User: How does this nanobody sit on H/ACA ribonucleoprotein complex subunit 2?

Target: MTVTEKEINPKAYPLASDELTNTILGTVQQAHSYKQLRKGANEATKGLSRGIAELIVLAADAEPLEILLHLPLLCEDKNVPYVFVKSKVALGRSCGVTRPVIACCIISREGSALNPQIAELKNSIEAMLI

Starting design: EVQLVESGGGVVQPGGSLRLSCAASGFISEFQLLSWVRQAPGKGPEWVSSILMDGSVILYADSVKGRFTISRDNSKNTLYLQMNSLRPEDTALYYCARDLDDDDDDDSSGGFVHSSQGTLVTVSS

Predicted structure:
């Protein structure tokens, strides 16, 4: 019996489907363009603590993954949606940098043109957690 | 820029104890997660423990739970790792690490930064 599938760390939960990942990364890219994106696990922690975080996106292939795992705990405490995507390289591209990004935070801004899109994405993420 | 300097490593017999220190020069935010990571010869890095500098979150690898204790002294910008009941498989180079802040001019993003040296722990009979 051979297991040929790549093991995804079970702590990287919830993991977005490929279709949802495309939507997440597109929204991250737009948030970056609107200056509503904070990159890095430290910046995500700040966003959660300050109550301005709308959504946290994490990379499941961070090594070690555990340097991110305070973020799910904080998100659950603050009732902020979070989701993992498979690739830190893809997340980095969407964040507007050429290097991998393991965590980022979409922040709230009153009157932003992105607000409907962010709300729809949060609903999609919350629906996957049933 | 923040520099991290590890100390406290050494040679110890199985079952022994060591206390590692990681002194940070420069500003460390209370929102920053600091971690201990170790790397045994010929292996990739293995996360050991993390603490959020405001004290609200402490995490341990399953392999060290109950034996290691992470702590911090924010007045000294110092992170500690108390290692008890040491085993030969704990032999590794230990270093502390932090995540990088967003910086439009910085090539680094989403990873962690550690000192170039670390502190060596050898557990052998």
């Amino acid at each position: 019996m051979t297991v040929t599938e790549k093991e995804i760390n079970p702590k990287a939960y919830p993991l977005a489907s490929d279709e949802l990942t495309n939507t997440i990364l597109g929204t991250v890219q737009q948030a970056h363009s609107y200056k509503q994106l904070r990159k890095g696990a430290n910046e995500a922690t700040k966003g959660l603590s300050r109550g301005i975080a709308e959504l946290i996106v994490l990379a499941a292939d961070a090594e070690p993954l555990e340097i991110l795992l305070h973020l799910p705990l904080l998100c659950e405490d603050k009732n902020v949606p979070y989701v993992f995507v498979k690739s830190k390289v893809a997340l980095g591209r969407s964040c507007g940098v050429t290097r991998p990004v393991i965590a980022c935070c979409i922040i709230s801004r009153e009157g932003s043109a992105l607000n409907p899109q962010i709300a729809e994405l949060k609903n999609s993420i919350e629906a996957m957690l049933i | 820029e923040v520099q991290l300097v590890e100390s406290g490593g050494g040679v110890v017999q199985p079952g022994g104890s060591l206390r590692l220190s990681c002194a940070a020069s420069g500003f460390i935010s209370e929102f920053q997660l600091l971690s201990w990571v170790r790397q045994a010869p010929g292996k990739g890095p293995e996360w050991v423990s993390s603490i959020l500098m405001d004290g609200s979150v402490i995490l341990y690898a399953d392999s060290v739970k109950g034996r290691f204790t992470i702590s911090r002294d924010n007045s000294k910008n110092t992170l500690y790792l108390q290692m008890n009941s040491l085993r030969p498989e704990d032999t590794a180079l230990y270093y502390c690490a932090r995540d990088l802040d967003d910086d439009d001019d910085d090539d680094s993003s989403g990873g962690f930064v550690h000192s170039s040296q670390g502190t060596l722990v050898t557990v052998s009979s």

Model: With each chain numbered sequentially, not by an antibody scheme, binder Leu33, Trp47, Leu52, Val57, Leu59 and Phe112 cover the target's Pro64 to His70 stretch. Binder Phe31, Gln32, Asp99 and Asp101 meet the helix carrying target Asn42. Every structure and binding effect here comes from computation rather than experiment. Each trial mutates the template, the best design so far.

User: Should L59R with D107W be avoided?

Model: Yes, predicted binding drops sharply. Binder Leu59 rests on target Leu69, and binder Asp107 grazes target Arg99. The variant cannot be placed reliably, and neither mutation can be blamed alone.

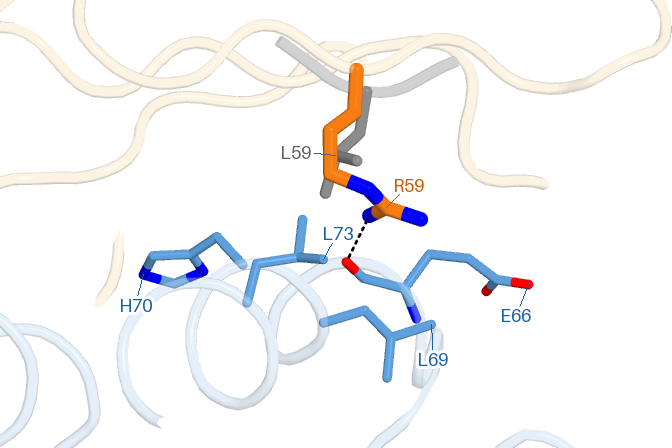
L59R near target Leu69 and His70, with the old side chain gray, the new orange and target residues blue. Throughout, dashed lines are the polar contacts of just the one model drawn; the text counts only contacts that most of the models share.

User: Verdict on V57D?

Model: Strongly detrimental in the prediction. Binder Val57 lies against target His70, and aspartate yields no dependable pose. Burying a charge there may be costly.

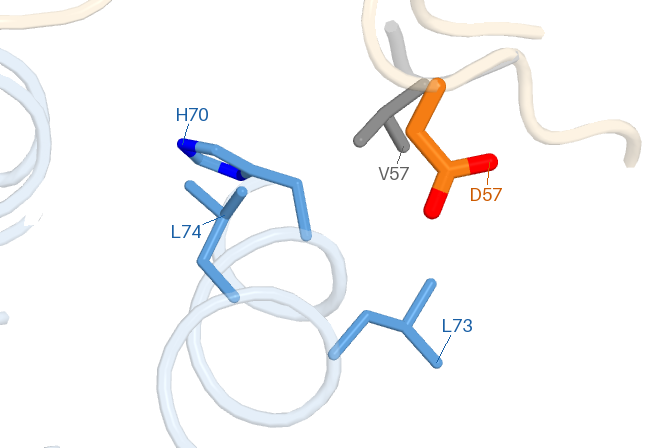
V57D on the earlier pose, near target His70, Leu73 and Leu74.

User: Does F31Y with G110D retain, exceed or fall short of the template's binding?

Model: It is predicted to retain it. Either ring covers target Thr45, Lys46 and Ser49, while binder Asp110 settles against target Ile102 without evident benefit. The template stays.

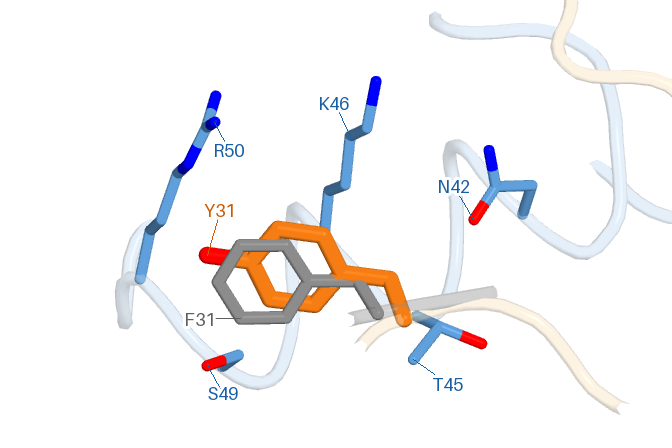
F31Y beside target Thr45, Lys46 and Ser49.

User: Should L59M be avoided?

Model: Not necessarily; it is computed as neutral. Methionine, also nonpolar, keeps leucine's contact with target Leu69 and adds His70.

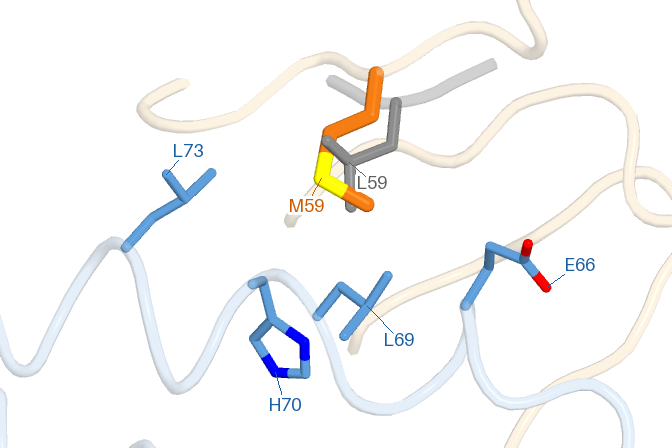
L59M beside target Leu69 and His70.

User: Verdict on D101E?

Model: Neutral, as modelled. Binder Asp101 hydrogen-bonds to target Asn42, which the longer glutamate only brushes, so that bond seems dispensable.

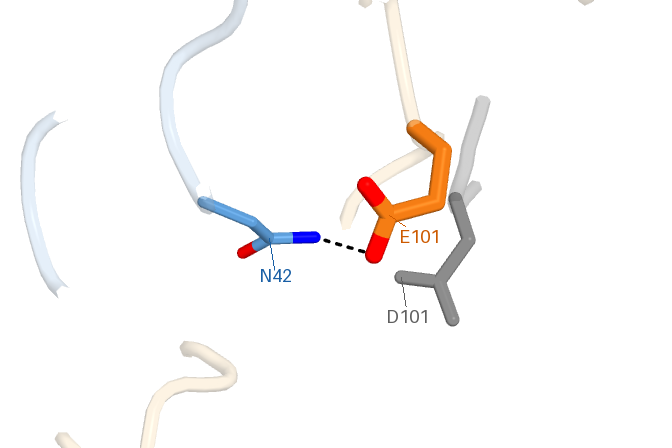
D101E near target Asn42, with the old binder on the new pose.

User: How does S35N compare with the template?

Model: Its predicted binding falls far short. Binder Ser35 just reaches target Ile67, and asparagine leaves the pose uncertain, perhaps for lack of room.

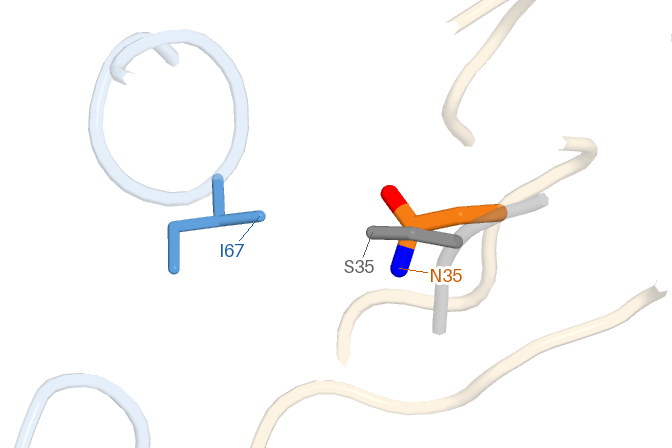
S35N near target Ile67.

User: Should L33T be avoided?

Model: On this template, yes: expected binding drops steeply. Binder Leu33 nestles against target Ile67 and His70, and threonine gives no trustworthy placement. This pose may need a nonpolar side chain there.

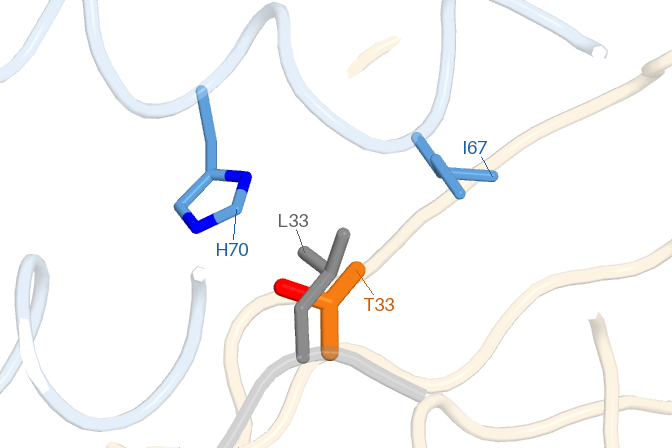
L33T near target Ile67 and His70.

User: Verdict on Q32A with G110R?

Model: Detrimental, by prediction. Binder Gln32 leans on target Asn42, and binder Gly110 skims the target's Pro100 to Ile102 loop. With no reliable pose for the pair, lost packing and added bulk both remain possible causes.

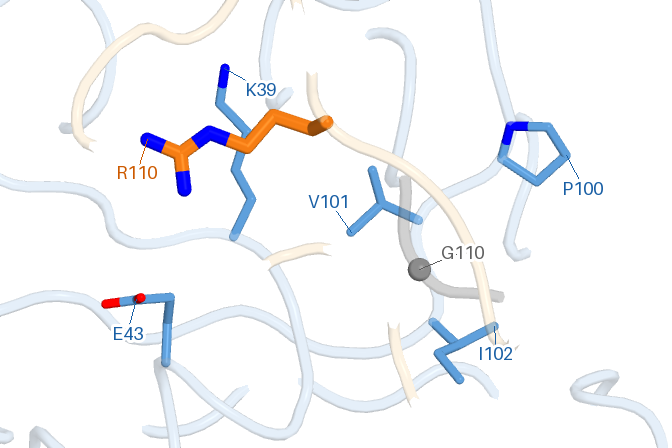
G110R on the earlier pose, near target Pro100, Val101 and Ile102.

User: Does L33V with D107N match, beat or trail the template?

Model: It matches it in predicted binding. Binder Val33 keeps target His70 but loses Ile67, while binder Leu59 gains target Leu73. Asparagine, like aspartate, hardly reaches target Arg99. Valine resembles threonine in shape, so polarity may explain the earlier L33T result. The starting design remains the template.

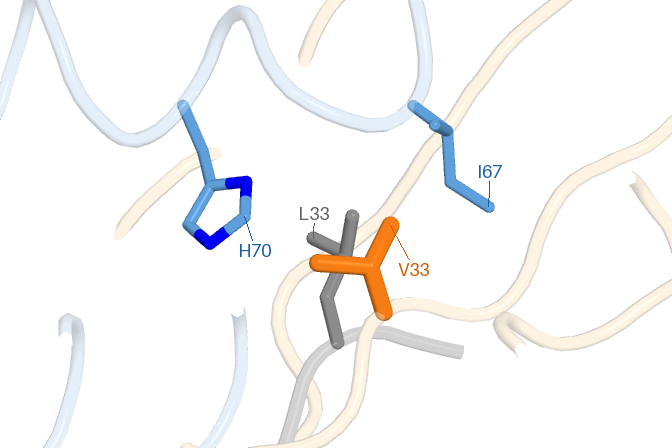
L33V near target Ile67 and His70.

User: Should D99L be avoided?

Model: No, it boosts predicted binding and enters the template. Binder Asp99 touches target Ala41 and hydrogen-bonds to the Asn42 backbone, whereas leucine packs against target Asn42 and Ile67. This partly nonpolar spot probably suits a hydrocarbon better than a charge that must shed water.

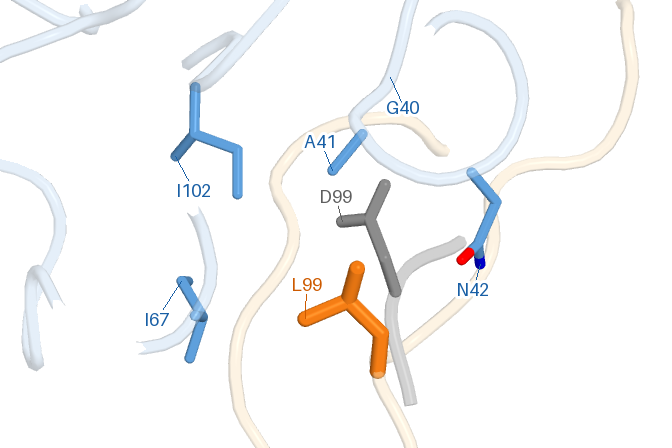
D99L among target Ala41, Asn42 and Ile67.

User: Verdict on F31D with L33T?

Model: Highly beneficial in the prediction, and both mutations carry forward. Beforehand, binder Phe31 rests on target Lys46 and Ser49, and binder Leu33 on target His70. Now Asp31 keeps target Lys46 and forms a salt bridge with Arg50, while Thr33 contacts target Thr45 and hydrogen-bonds to Asn42. Both new residues also bond to Asn42 through their backbones.

The pose shifts. Binder Pro45 gains target Glu66, and binder Trp47 gains target Leu69 and His70. Binder Leu52, Val57 and Leu59 leave target Thr45, His70 and Leu69, respectively. L33T fares badly on the starting design, so its value appears to depend on its surroundings, though this trial cannot divide the credit.

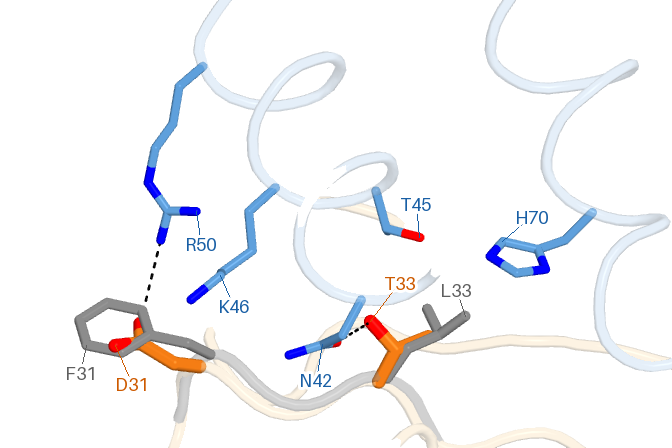
F31D and L33T near target Asn42, Thr45 and Arg50, with the old binder on the new pose.

User: Does D31E with L99D retain, exceed or fall short of this template's binding?

Model: It falls far short, as computed. Binder Glu31 keeps aspartate's contacts and adds a salt bridge to target Lys46. Binder Asp99 bonds to the target's Ala41 backbone but gives up leucine's packing against Asn42 and Ile67, and binder Leu59 loses target Leu74. The lost packing may outweigh the extra charge pair.

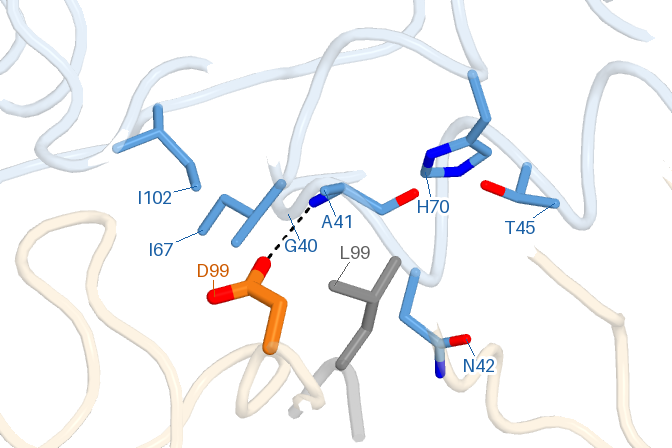
L99D among target Ala41, Asn42 and Ile67.

User: Should S109Y be avoided?

Model: Not necessarily; predicted binding is about the same. Binder Ser109 grazes target Pro100, while tyrosine lies against target Val97 without earning a place in the template.

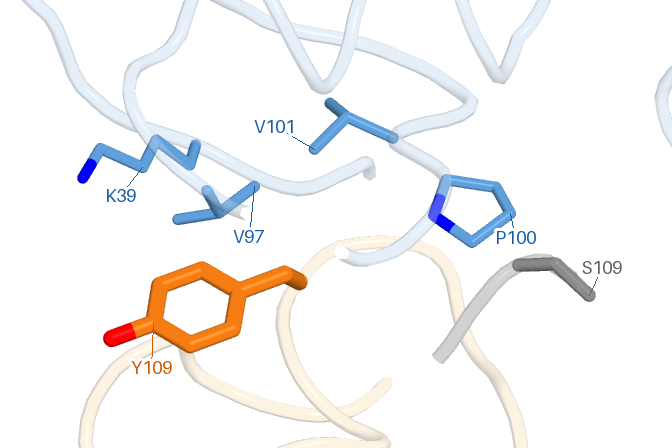
S109Y near target Val97 and Pro100, with the old binder on the new pose.

User: Verdict on L99D alone?

Model: Detrimental, as modelled. Aspartate hydrogen-bonds with target Ala41 and Asn42 and touches Ile102, but loses leucine's contact with target Ile67, again suggesting that nonpolar packing matters more here. The drop is smaller than with D31E included, so glutamate probably carries its own cost in that pair.

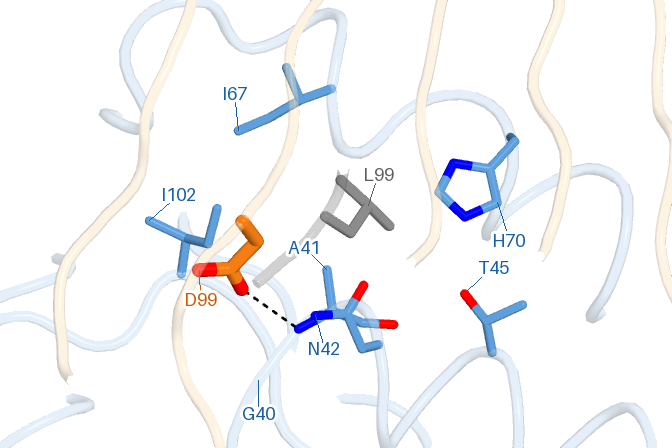
L99D among target Ala41, Asn42, Ile67 and Ile102.

User: Where does L99W stand against the template?

Model: Far short in predicted binding. Tryptophan keeps target Ala41 and Ile67 but trades Asn42 for His70, and binder Trp47 loses target Leu69. The large ring probably disturbs the fit, so being hydrophobic seems insufficient.

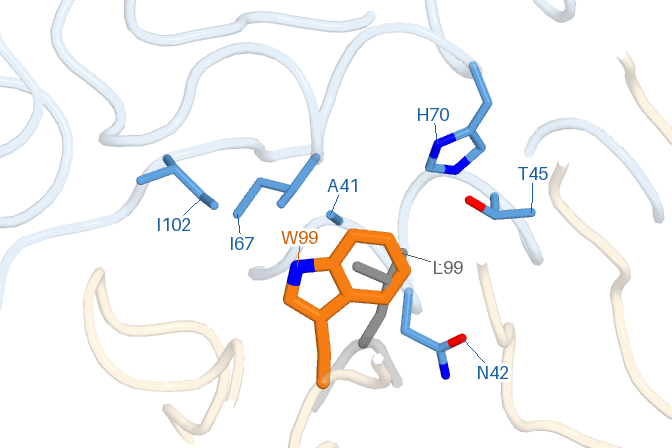
L99W among target Ala41, Asn42, Ile67 and His70.

User: Should D103N with S109Y be avoided?

Model: Not necessarily; the pair is predicted to be neutral, and the template stands. Binder position 103 makes no lasting target contact either way. Tyrosine spreads over target Arg99, Pro100 and Val101, where serine only skims Pro100, and binder Asp101 gains target Asn42. The contacts do not explain why this brings no gain.

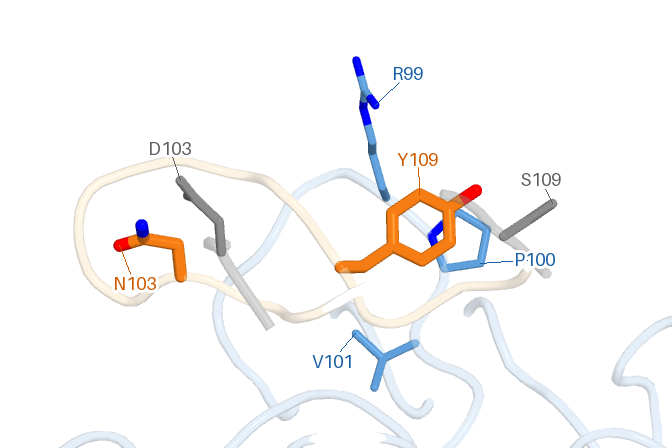
S109Y and D103N with target Arg99, Pro100 and Val101, the old binder laid on the new pose.

User: Verdict on T33L?

Model: Severely detrimental to expected binding. Leucine keeps the backbone bond to target Asn42 and regains His70, but loses threonine's side-chain bond to Asn42 and its contact with Thr45. Binder Asp31 also loses target Asn42 and Arg50, and binder Leu99 loses Asn42. New contacts from binder Asp31, Val57 and Asp101 to target Lys46, Thr45 and Asn42, respectively, do not compensate. Binder Thr33 appears to hold the polar network together in the shifted pose.

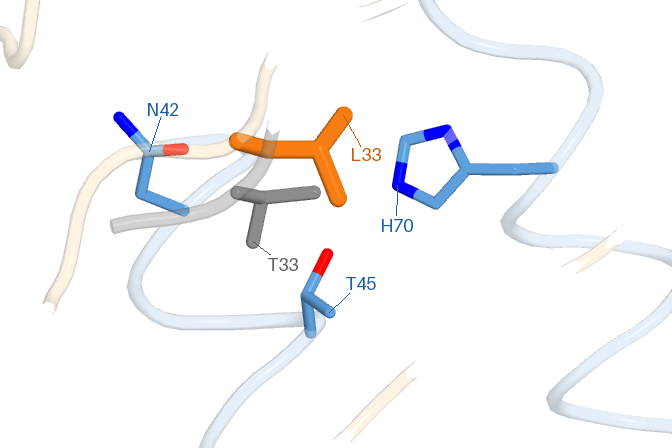
T33L near target Asn42, Thr45 and His70.

User: Which design is best overall?

Model: The one carrying F31D, L33T and D99L, which has a confidently modelled interface and is predicted to bind far better than the start.

Final design: EVQLVESGGGVVQPGGSLRLSCAASGFISEDQTLSWVRQAPGKGPEWVSSILMDGSVILYADSVKGRFTISRDNSKNTLYLQMNSLRPEDTALYYCARLLDDDDDDDSSGGFVHSSQGTLVTVSS

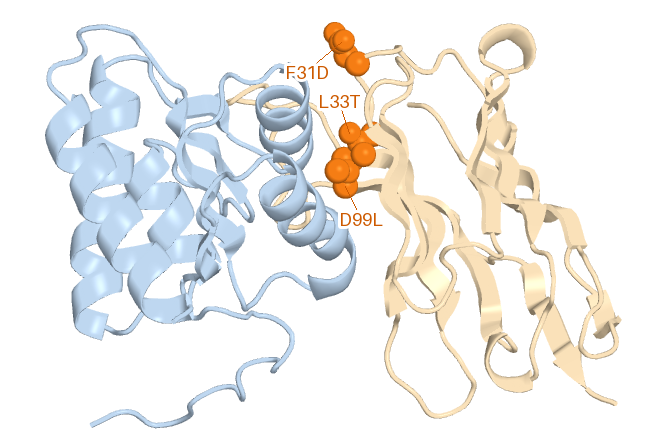
The final complex, target pale blue and binder pale orange, with the side chains from F31D, L33T and D99L as orange spheres.

User: What does this target want from a binder?

Model: The predictions favor polar partners for the target's Asn42 helix: aspartate at binder position 31, facing target Arg50, together with threonine at 33, bonding to target Asn42. At binder position 99 they favor a medium-sized nonpolar side chain such as leucine, spanning target Ala41, Asn42 and Ile67. Alongside, hydrophobic binder Trp47, Val57, Leu59 and Phe112 cover the target from Pro64 to Leu74.

They disfavor aspartate or tryptophan at binder position 99, and leucine at 33 once the polar network forms. On the starting design, they also argue against V57D, S35N, L33T alone, L59R with D107W, and Q32A with G110R. Extra contacts from binder positions 109 and 110 bring no clear predicted gain.